Target, an AraC family transcriptional regulator from Burkholderia (possibly a single domain of it): MQLGISRRTVQYAFNDTLNLNPIAYLRAVRLNHVRRELRLGGPVTSAATKWGFWHLSSFAQDYRAMFGELPSATARRYAHREA

Starting nanobody, numbered sequentially along the chain: QVQLQESGGGLVMTGGSLRLSCAVSGRTSSINTMAWFRQAPGKEREFVSGMIVRIGLTYSADSVKDRFTISRDKTKNTVYLQMNSLKPEDTAVYYCAAVVEPLGRPAVKPSDFDYWGQGTQVTVSS

Predicted structure:
């Protein structure tokens, strides 16, 4: 269910070289799920709210801090996959 | 510009504890990641522990798992490394490091970091 994450995501968050605090871990997992949905062409607001992010500007900054780009940039790269 | 200064190093017996501090000054609000590295005599600088400041996500090298904890005091612009159950193998100069730009991956290599402190010596004796 919640840990069906890519090998890169596992190495980033939970590789055997990482020790994480539980609350930040759960947020990172939810951010990874949002990123996966954006890569499949999903809309940013729908993906964020689905995974429990209700304050979208705060979510966007958290996403960028972890993934190096805003969620809109990820979504824009994959938008044509559903058209 | 970001400036980092470590403190808290010293001599400690095997099994002891020590807390290192990294005072951060300058444009501190722009920092994405803070980390601790160490360099033992004759060895390369190696990653110890890191933190993505905004989201509070911490990560550590396997060699210090369950013994070392990175933390931050937001009100003092200070990052800490709590070191417990110290071993002689932990003897090294410890460095605080920072990077402003998010990398999209954990910052764990020395080349990932733009700002460095001067280092503080930790010596663990038998």
């Amino acid at each position: 269910m919640q840990l069906g994450i890519s090998r890169r995501t596992v190495q980033y968050a939970f590789n055997d070289t990482l020790n994480l605090n539980p609350i930040a871990y759960l947020r990172a997992v939810r951010l990874n799920h949002v990123r996966r949905e954006l890569r499949l062409g999903g809309p940013v607001t729908s993906a964020a709210t689905k995974w429990g992010f209700w304050h979208l500007s705060s979510f966007a900054q958290d996403y960028r801090a972890m993934f190096g780009e805003l969620p809109s940039a990820t979504a824009r790269r994959y938008a044509h996959r559903e058209a | 510009q970001v400036q980092l200064q470590e403190s808290g190093g010293g001599l400690v017996m095997t099994g002891g504890s020590l807390r290192l501090s990294c005072a951060v000054s300058g444009r501190t609000s722009s920092i994405n990641t803070m980390a601790w590295f160490r360099q033992a005599p004759g060895k390369e600088r190696e990653f110890v522990s890191g933190m993505i400041v905004r989201i509070g996500l911490t990560y550590s090298a396997d060699s210090v798992k369950d013994r070392f904890t990175i933390s931050r005091d937001k009100t003092k612009n200070t990052v800490y490394l709590q070191m417990n159950s110290l071993k002689p193998e932990d003897t090294a100069v410890y460095y605080c490091a920072a990077v402003v730009e998010p990398l999209g991956r954990p910052a764990v290599k020395p080349s990932d970091f733009d700002y460095w402190g001067q280092g503080t010596q930790v010596t663990v004796s038998s």

Every structure and outcome here is computed, with no laboratory measurement behind it.

## Trial 1: position 55

With Ile55Tyr in the binder's CDR2, the modelled interface deteriorates sharply. Ile55 packs against the target's Asp62 and Met66, whereas the tyrosine variant has no reliable pose. The site probably suits a compact hydrophobic side chain better than a long ring with a polar tip. The starting design remains the running best.

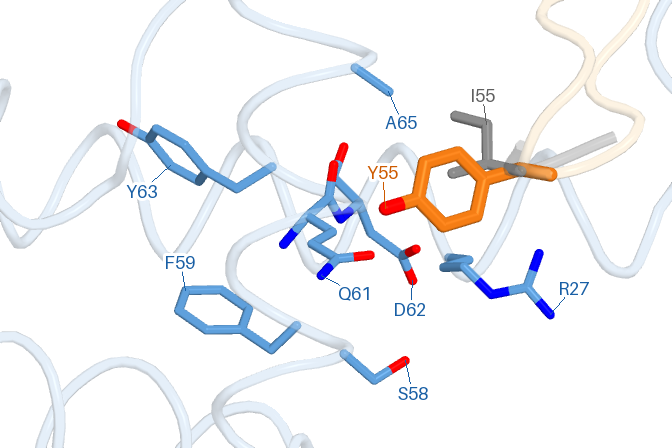
Ile55Tyr is laid onto the earlier pose near target Asp62 and Ala65, with the old side chain gray, the new one orange and target residues blue. Each close-up shows one of several predicted models, with close polar atoms joined by dashes; a bond that most other predictions lack is treated as absent in the text.

## Trial 2: positions 32 and 105

Asn32Thr/Arg105Tyr causes a large deterioration in the modelled interface. Asn32 in CDR1 only grazes target Ala65, and Arg105 in CDR3 brushes target Tyr12 and Met66, yet no dependable pose survives their replacement. Such light contacts do not explain the loss, and neither replacement is kept.

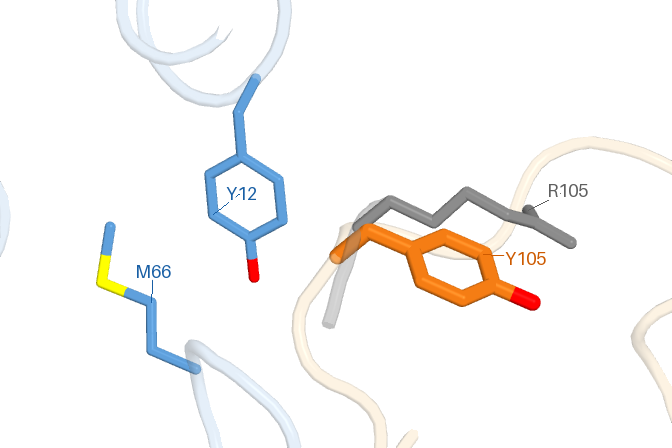
Arg105Tyr is overlaid on the earlier pose beside target Tyr12 and Met66.

## Trial 3: positions 57 and 106

The modelled interface improves with Leu57Tyr/Pro106Arg. In CDR2, Leu57 lies against target Leu20, Ala24 and Ala28, while Tyr57 rests on Ala28 alone. In CDR3, Pro106 packs on target Tyr12, but Arg106 has no stable partner.

The pose shifts, bringing binder Ile52 against target Met66 and binder Ile55 against target Arg27. The benefit may come from this reseating of CDR2, though it cannot be assigned to either replacement. Both enter the running best.

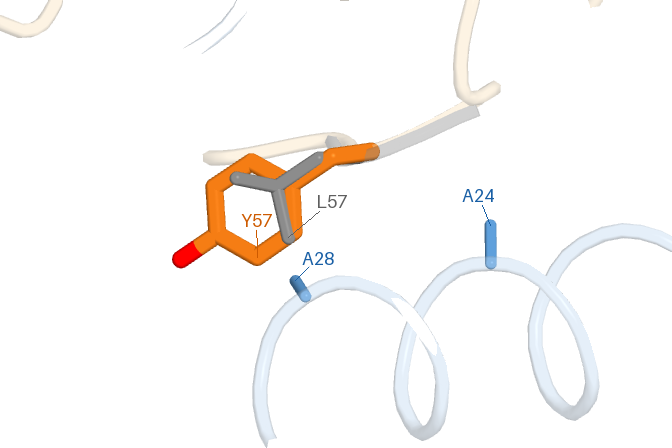
Leu57Tyr is shown near target Ala24 and Ala28, with the old binder laid onto the new pose.

## Trial 4: positions 57 and 104

Tyr57Asn/Gly104Val makes the modelled interface deteriorate badly, leaving no credible pose. Asparagine offers little of the flat, nonpolar surface that Tyr57 lays on target Ala28. Valine stiffens CDR3 where Gly104 skims target Met66, Phe67 and Gly68. Either could be responsible, and the pair is dropped.

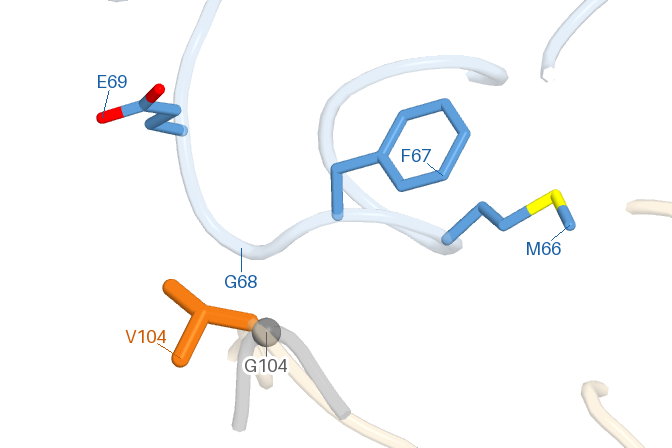
Gly104Val is placed on the earlier pose near target Met66, Phe67 and Gly68.

## Trial 5: positions 54 and 58

Under Arg54Pro/Thr58Val, both in CDR2, the modelled interface deteriorates severely. Arg54 forms a salt bridge with target Asp62, hydrogen-bonds to target Ser58 and Gln61, and packs along Gln61 and Ala65. Binder Thr58 merely brushes target Asn21.

The variant cannot be placed with confidence. Proline has neither arginine's charge nor its hydrogen-bond donors, making it the likelier cause, although the trial does not separate the two. The running best stands.

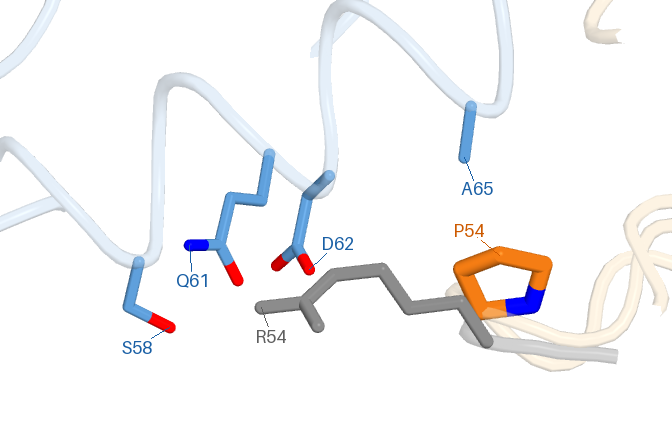
Arg54Pro is overlaid on the earlier pose, facing target Ser58, Gln61, Asp62 and Ala65.

## Trial 6: positions 54 and 55

Arg54His/Ile55Val also brings a steep deterioration of the modelled interface, and no reliable pose emerges. Histidine is shorter than arginine and mostly uncharged, so it is unlikely to preserve the salt bridge to target Asp62. Valine trims a side chain that now packs among target Arg27, Leu31, Asp62 and Met66. Both may have too little reach, and neither is retained.

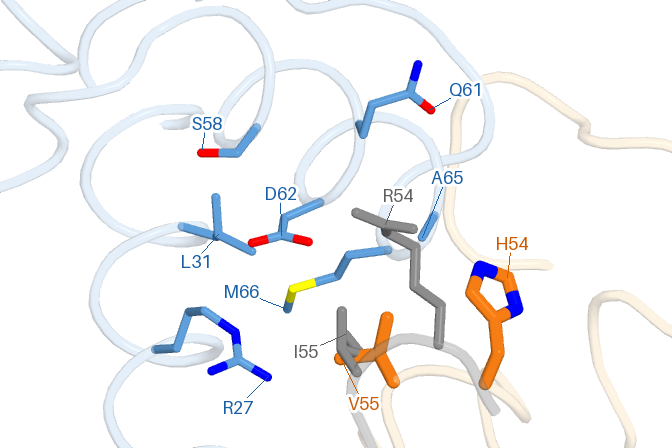
Arg54His/Ile55Val is shown with target residues including Arg27, Leu31, Ser58, Asp62 and Met66.

## Trial 7: position 52

After Ile52Thr in CDR2, the modelled interface deteriorates greatly. Ile52 covers the nonpolar side chains of target Ala65 and Met66, while the threonine variant finds no convincing pose. Threonine keeps the branched shape but is smaller and carries a hydroxyl, which suggests that this patch needs hydrophobic bulk. Ile52 stays.

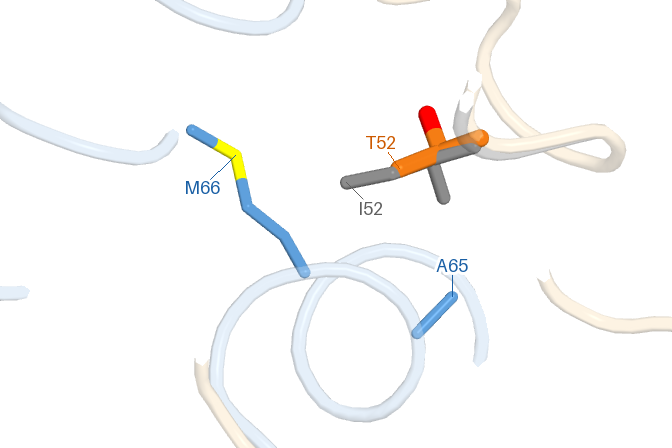
Ile52Thr is laid onto the earlier pose next to target Ala65 and Met66.

## Trial 8: position 104

Gly104Asn in CDR3 improves the modelled interface. Like the glycine, Asn104 only skims target Phe67 and Gly68, and the faint contact with Met66 disappears.

The gains lie elsewhere, as the pose shifts. Binder Leu103 makes a backbone-to-backbone hydrogen bond with target Gly68, binder Arg106 hydrogen-bonds to the backbone of target Met66, and framework Thr69 packs on target Asn19. Asparagine may favor a loop shape that fits the end of this target helix. It joins Tyr57 and Arg106 in the running best.

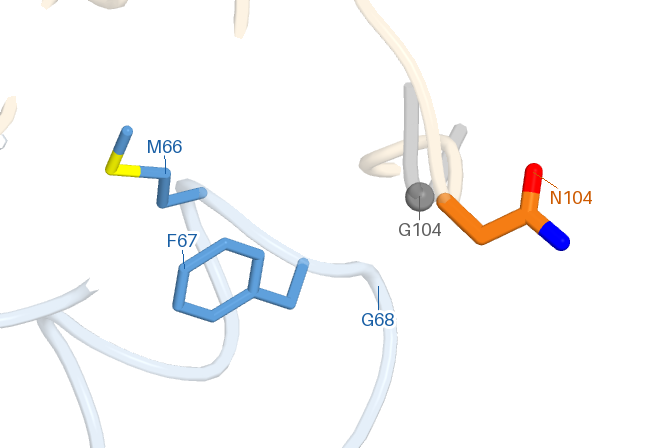
Gly104Asn is shown beside target Met66, Phe67 and Gly68.

## Trial 9: position 58

The modelled interface deteriorates with Thr58Tyr. In the running best, binder Thr58 has no lasting contact with the target, whereas Tyr58 hydrogen-bonds to the backbone of target Leu20 and packs on Asn21. These additions do not account for the decline, and they show that extra contacts need not make a better design. Thr58 is retained.

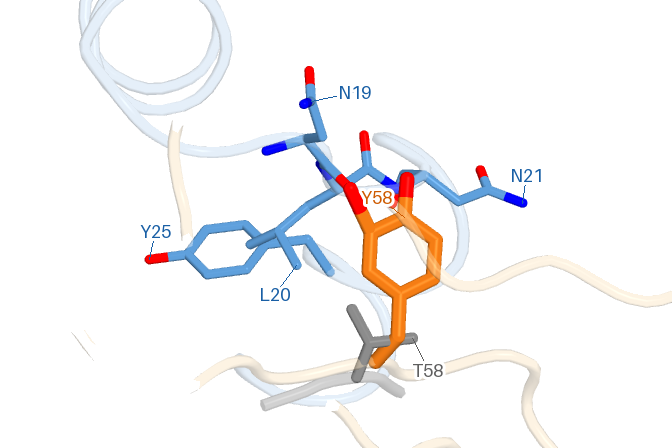
Thr58Tyr is shown near target Asn19, Leu20, Asn21 and Tyr25.

## Trial 10: position 104

Asn104Val leads the modelled interface to deteriorate. Valine grazes target Phe67 and Gly68 just as asparagine does, but over in CDR2, binder Arg54 loses a hydrogen bond to target Ser58. Position 104 therefore seems to act indirectly, perhaps because asparagine supports a backbone shape that branched valine resists and flexible glycine holds less well. Asn104 stays.

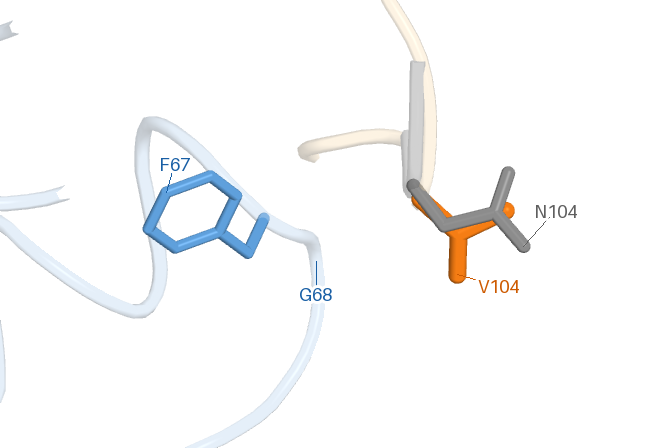
Asn104Val is shown alongside target Phe67 and Gly68.

## Trial 11: positions 54 and 102

Arg54Tyr/Pro102Glu produces a major deterioration in the modelled interface, with no trustworthy pose. Tyrosine cannot reproduce the salt bridge from Arg54 to target Asp62. In CDR3, glutamate puts a flexible, charged side chain where Pro102 nestles against target Arg64, Ala65 and Gly68. With both contact sites altered together, their shares of the loss are unknown. The running best is unchanged.

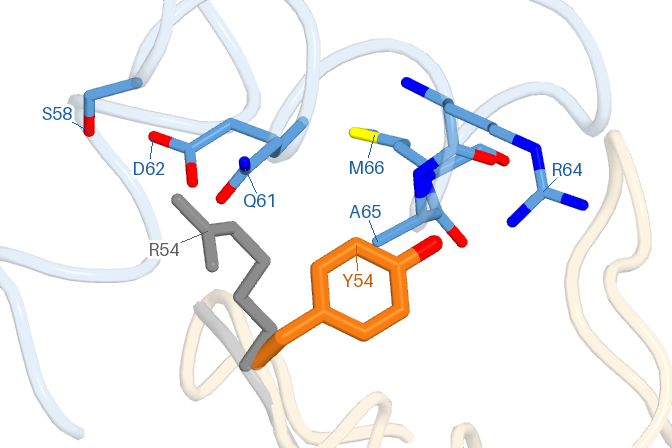
Arg54Tyr is overlaid on the earlier pose near target Ser58, Gln61, Asp62 and Ala65.

## Trial 12: position 57

With Tyr57Trp, the modelled interface deteriorates markedly. Tyr57 packs on target Ala28, but the tryptophan variant does not settle into a dependable pose. Being aromatic is evidently not enough: the wider indole may not fit against this helix, and it lacks tyrosine's hydroxyl. Tyr57 is kept.

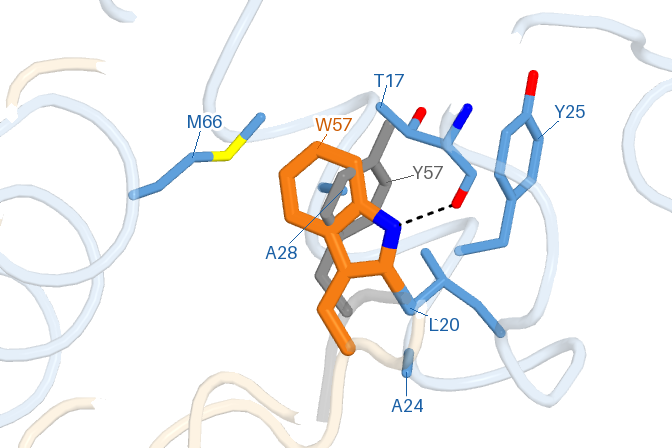
Tyr57Trp is shown among target Leu20, Ala24, Tyr25, Ala28 and Met66.

## Trial 13: positions 57 and 103

Tyr57Phe/Leu103Pro makes the modelled interface deteriorate sharply. Phe57 preserves the packing on target Ala28. In CDR3, however, Pro103 only brushes target Gly68, and the backbone hydrogen bond made by Leu103 is gone. Binder Pro102 also loses its packing on target Ala65 and Gly68, and binder Thr69 leaves target Asn19.

Proline lacks a backbone NH and restricts the loop, so it is the more plausible cause, though a role for tyrosine's hydroxyl cannot be excluded. Neither replacement goes forward.

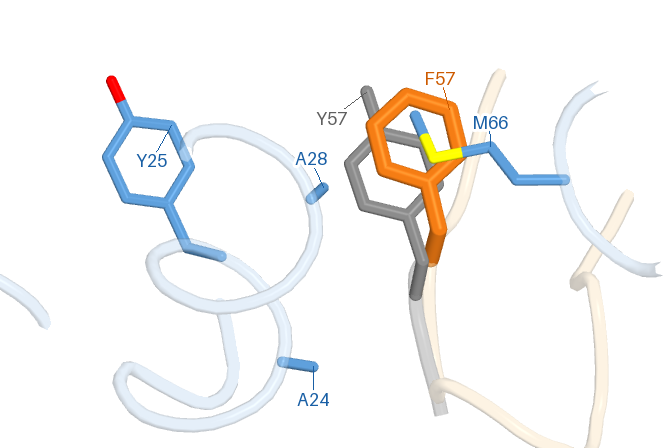
Tyr57Phe is shown near target Ala24, Tyr25, Ala28 and Met66.

## Trial 14: position 102

The modelled interface deteriorates heavily on Pro102Asp. Proline's packing against target Arg64, Ala65 and Gly68 gives way to no reliable pose at all. Although an acid might seem suited to Arg64, binder Glu101 already pairs with that residue. The site probably needs proline's nonpolar ring or its rigidity, a reading that also fits the earlier glutamate variant. Pro102 remains.

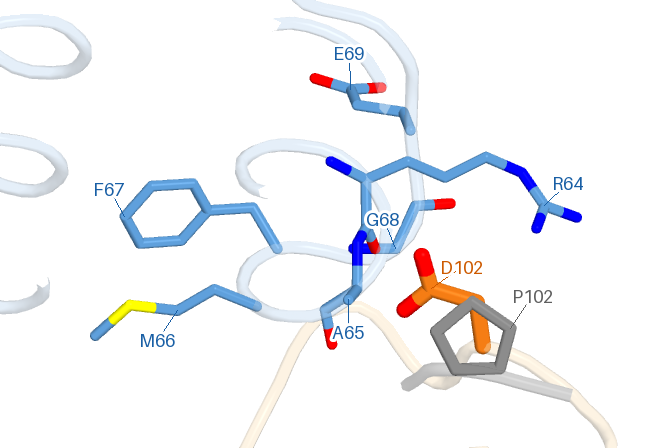
Pro102Asp is laid onto the earlier pose by target Arg64, Ala65 and Gly68.

## Trial 15: positions 58 and 106

Under Thr58Pro/Arg106Lys, the modelled interface deteriorates and the pose shifts. Neither threonine nor proline at binder position 58 holds a contact with the target. Arg106 packs on target Met66 and hydrogen-bonds to its backbone, while Lys106 has no stable partner. Positive charge alone may not substitute for arginine's reach and broad hydrogen-bonding group, but Pro58 could also distort CDR2. The pair is set aside.

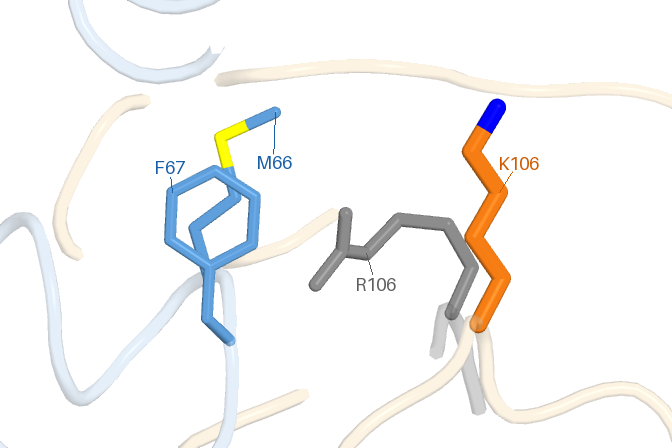
Arg106Lys is shown beside target Met66 and Phe67.

## Trial 16: positions 57 and 106

Tyr57Leu/Arg106Pro restores the starting residues at both positions, and the modelled interface deteriorates steeply. The pose moves so that Leu57 packs on target Tyr12 as well as Ala28, and Pro106 trades arginine's hold on target Met66 for Tyr12. Binder Ile55 loses target Arg27, and binder Thr69 loses target Asn19.

Asn104 thus does not sustain the favored pose by itself. Tyr57 and Arg106 stay, with their separate contributions still unresolved.

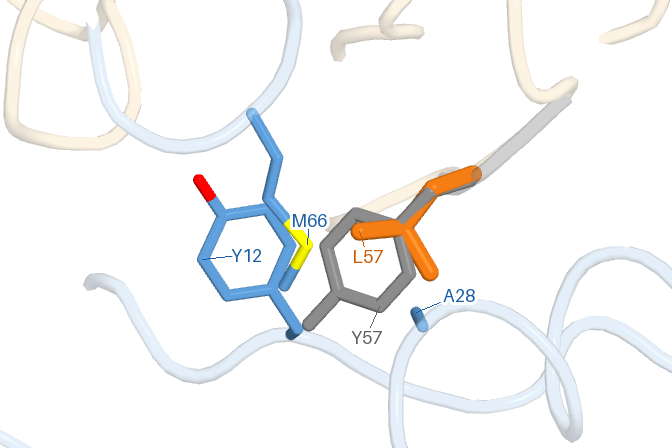
Tyr57Leu is shown near target Tyr12, Ala28 and Met66, with the old binder laid onto the new pose.

## Trial 17: position 55

Ile55Lys results in a large deterioration of the modelled interface. Ile55 packs between target Arg27, Asp62 and Met66, and the lysine variant has no credible pose. Lysine could in principle pair with Asp62, but it would bring positive charge close to target Arg27 and binder Arg54. As with tyrosine and valine, the result is consistent with a site that favors isoleucine's size and nonpolar shape. Ile55 is retained.

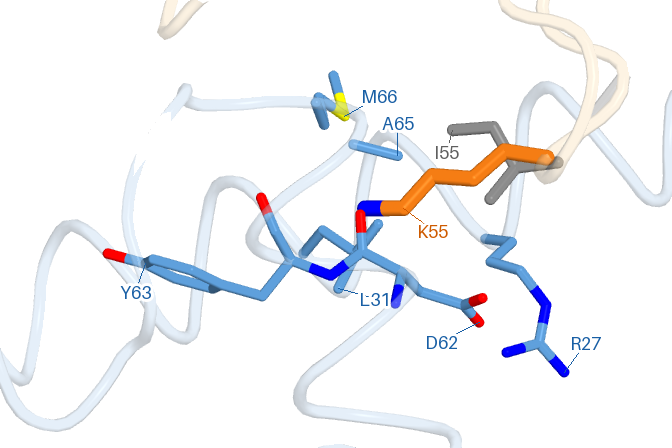
Ile55Lys is overlaid on the earlier pose among target Arg27, Leu31, Asp62 and Met66.

## The overall best design

The best design comes from trial 8 and carries Leu57Tyr/Gly104Asn/Pro106Arg. Its modelled interface improves greatly over the start, though it is predicted with only moderate confidence.

Final sequence: QVQLQESGGGLVMTGGSLRLSCAVSGRTSSINTMAWFRQAPGKEREFVSGMIVRIGYTYSADSVKDRFTISRDKTKNTVYLQMNSLKPEDTAVYYCAAVVEPLNRRAVKPSDFDYWGQGTQVTVSS

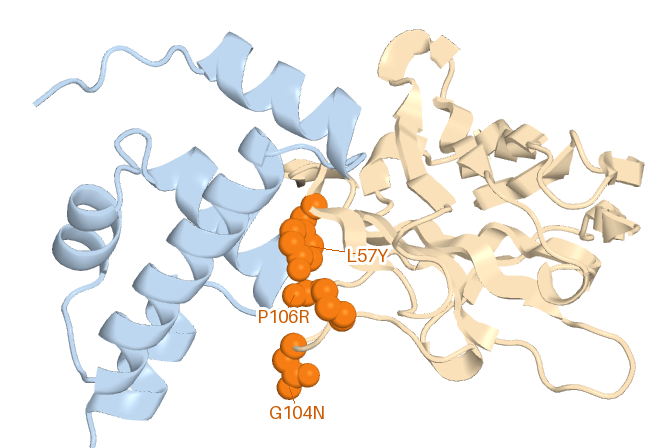
The whole final complex is shown with the target pale blue, the binder pale orange and the Leu57Tyr/Gly104Asn/Pro106Arg side chains as orange spheres.

## What this target wants

The predictions favor a binder that grips the target's helical stretch from Ser58 to Phe67 and the adjoining Gly68, with support from Arg27 and Ala28.

In CDR2, they favor branched hydrophobic side chains at Ile52, over target Ala65 and Met66, and at Ile55, against target Arg27, Asp62 and Met66. Arg54 supplies a long, positive side chain for target Asp62 and Ser58. Every variant lacking it fares far worse, although each carries a second replacement. Tyr57 on target Ala28 is favored in combination with Arg106.

In CDR3, Glu101 supplies the acid for target Arg64, though it is never varied, and Pro102 provides compact, rigid packing. Position 103 appears to need a backbone free to hydrogen-bond with target Gly68. Asparagine at 104 probably shapes the loop, and Arg106 reaches the backbone of target Met66. Outside these loops, binder Asn32 hydrogen-bonds to the backbone of target Ala65, and binder Thr69 rests on target Asn19.

The predictions disfavor threonine at binder position 52, tyrosine or lysine at 55, tryptophan at 57, tyrosine at 58, aspartate at 102 and valine at 104. New prolines at 54, 58 and 103 also warrant caution, though each is tested only in a pair. Above all, they favor replacements that seat the existing CDR2 and CDR3 contacts well, even when the new side chain hardly meets the target.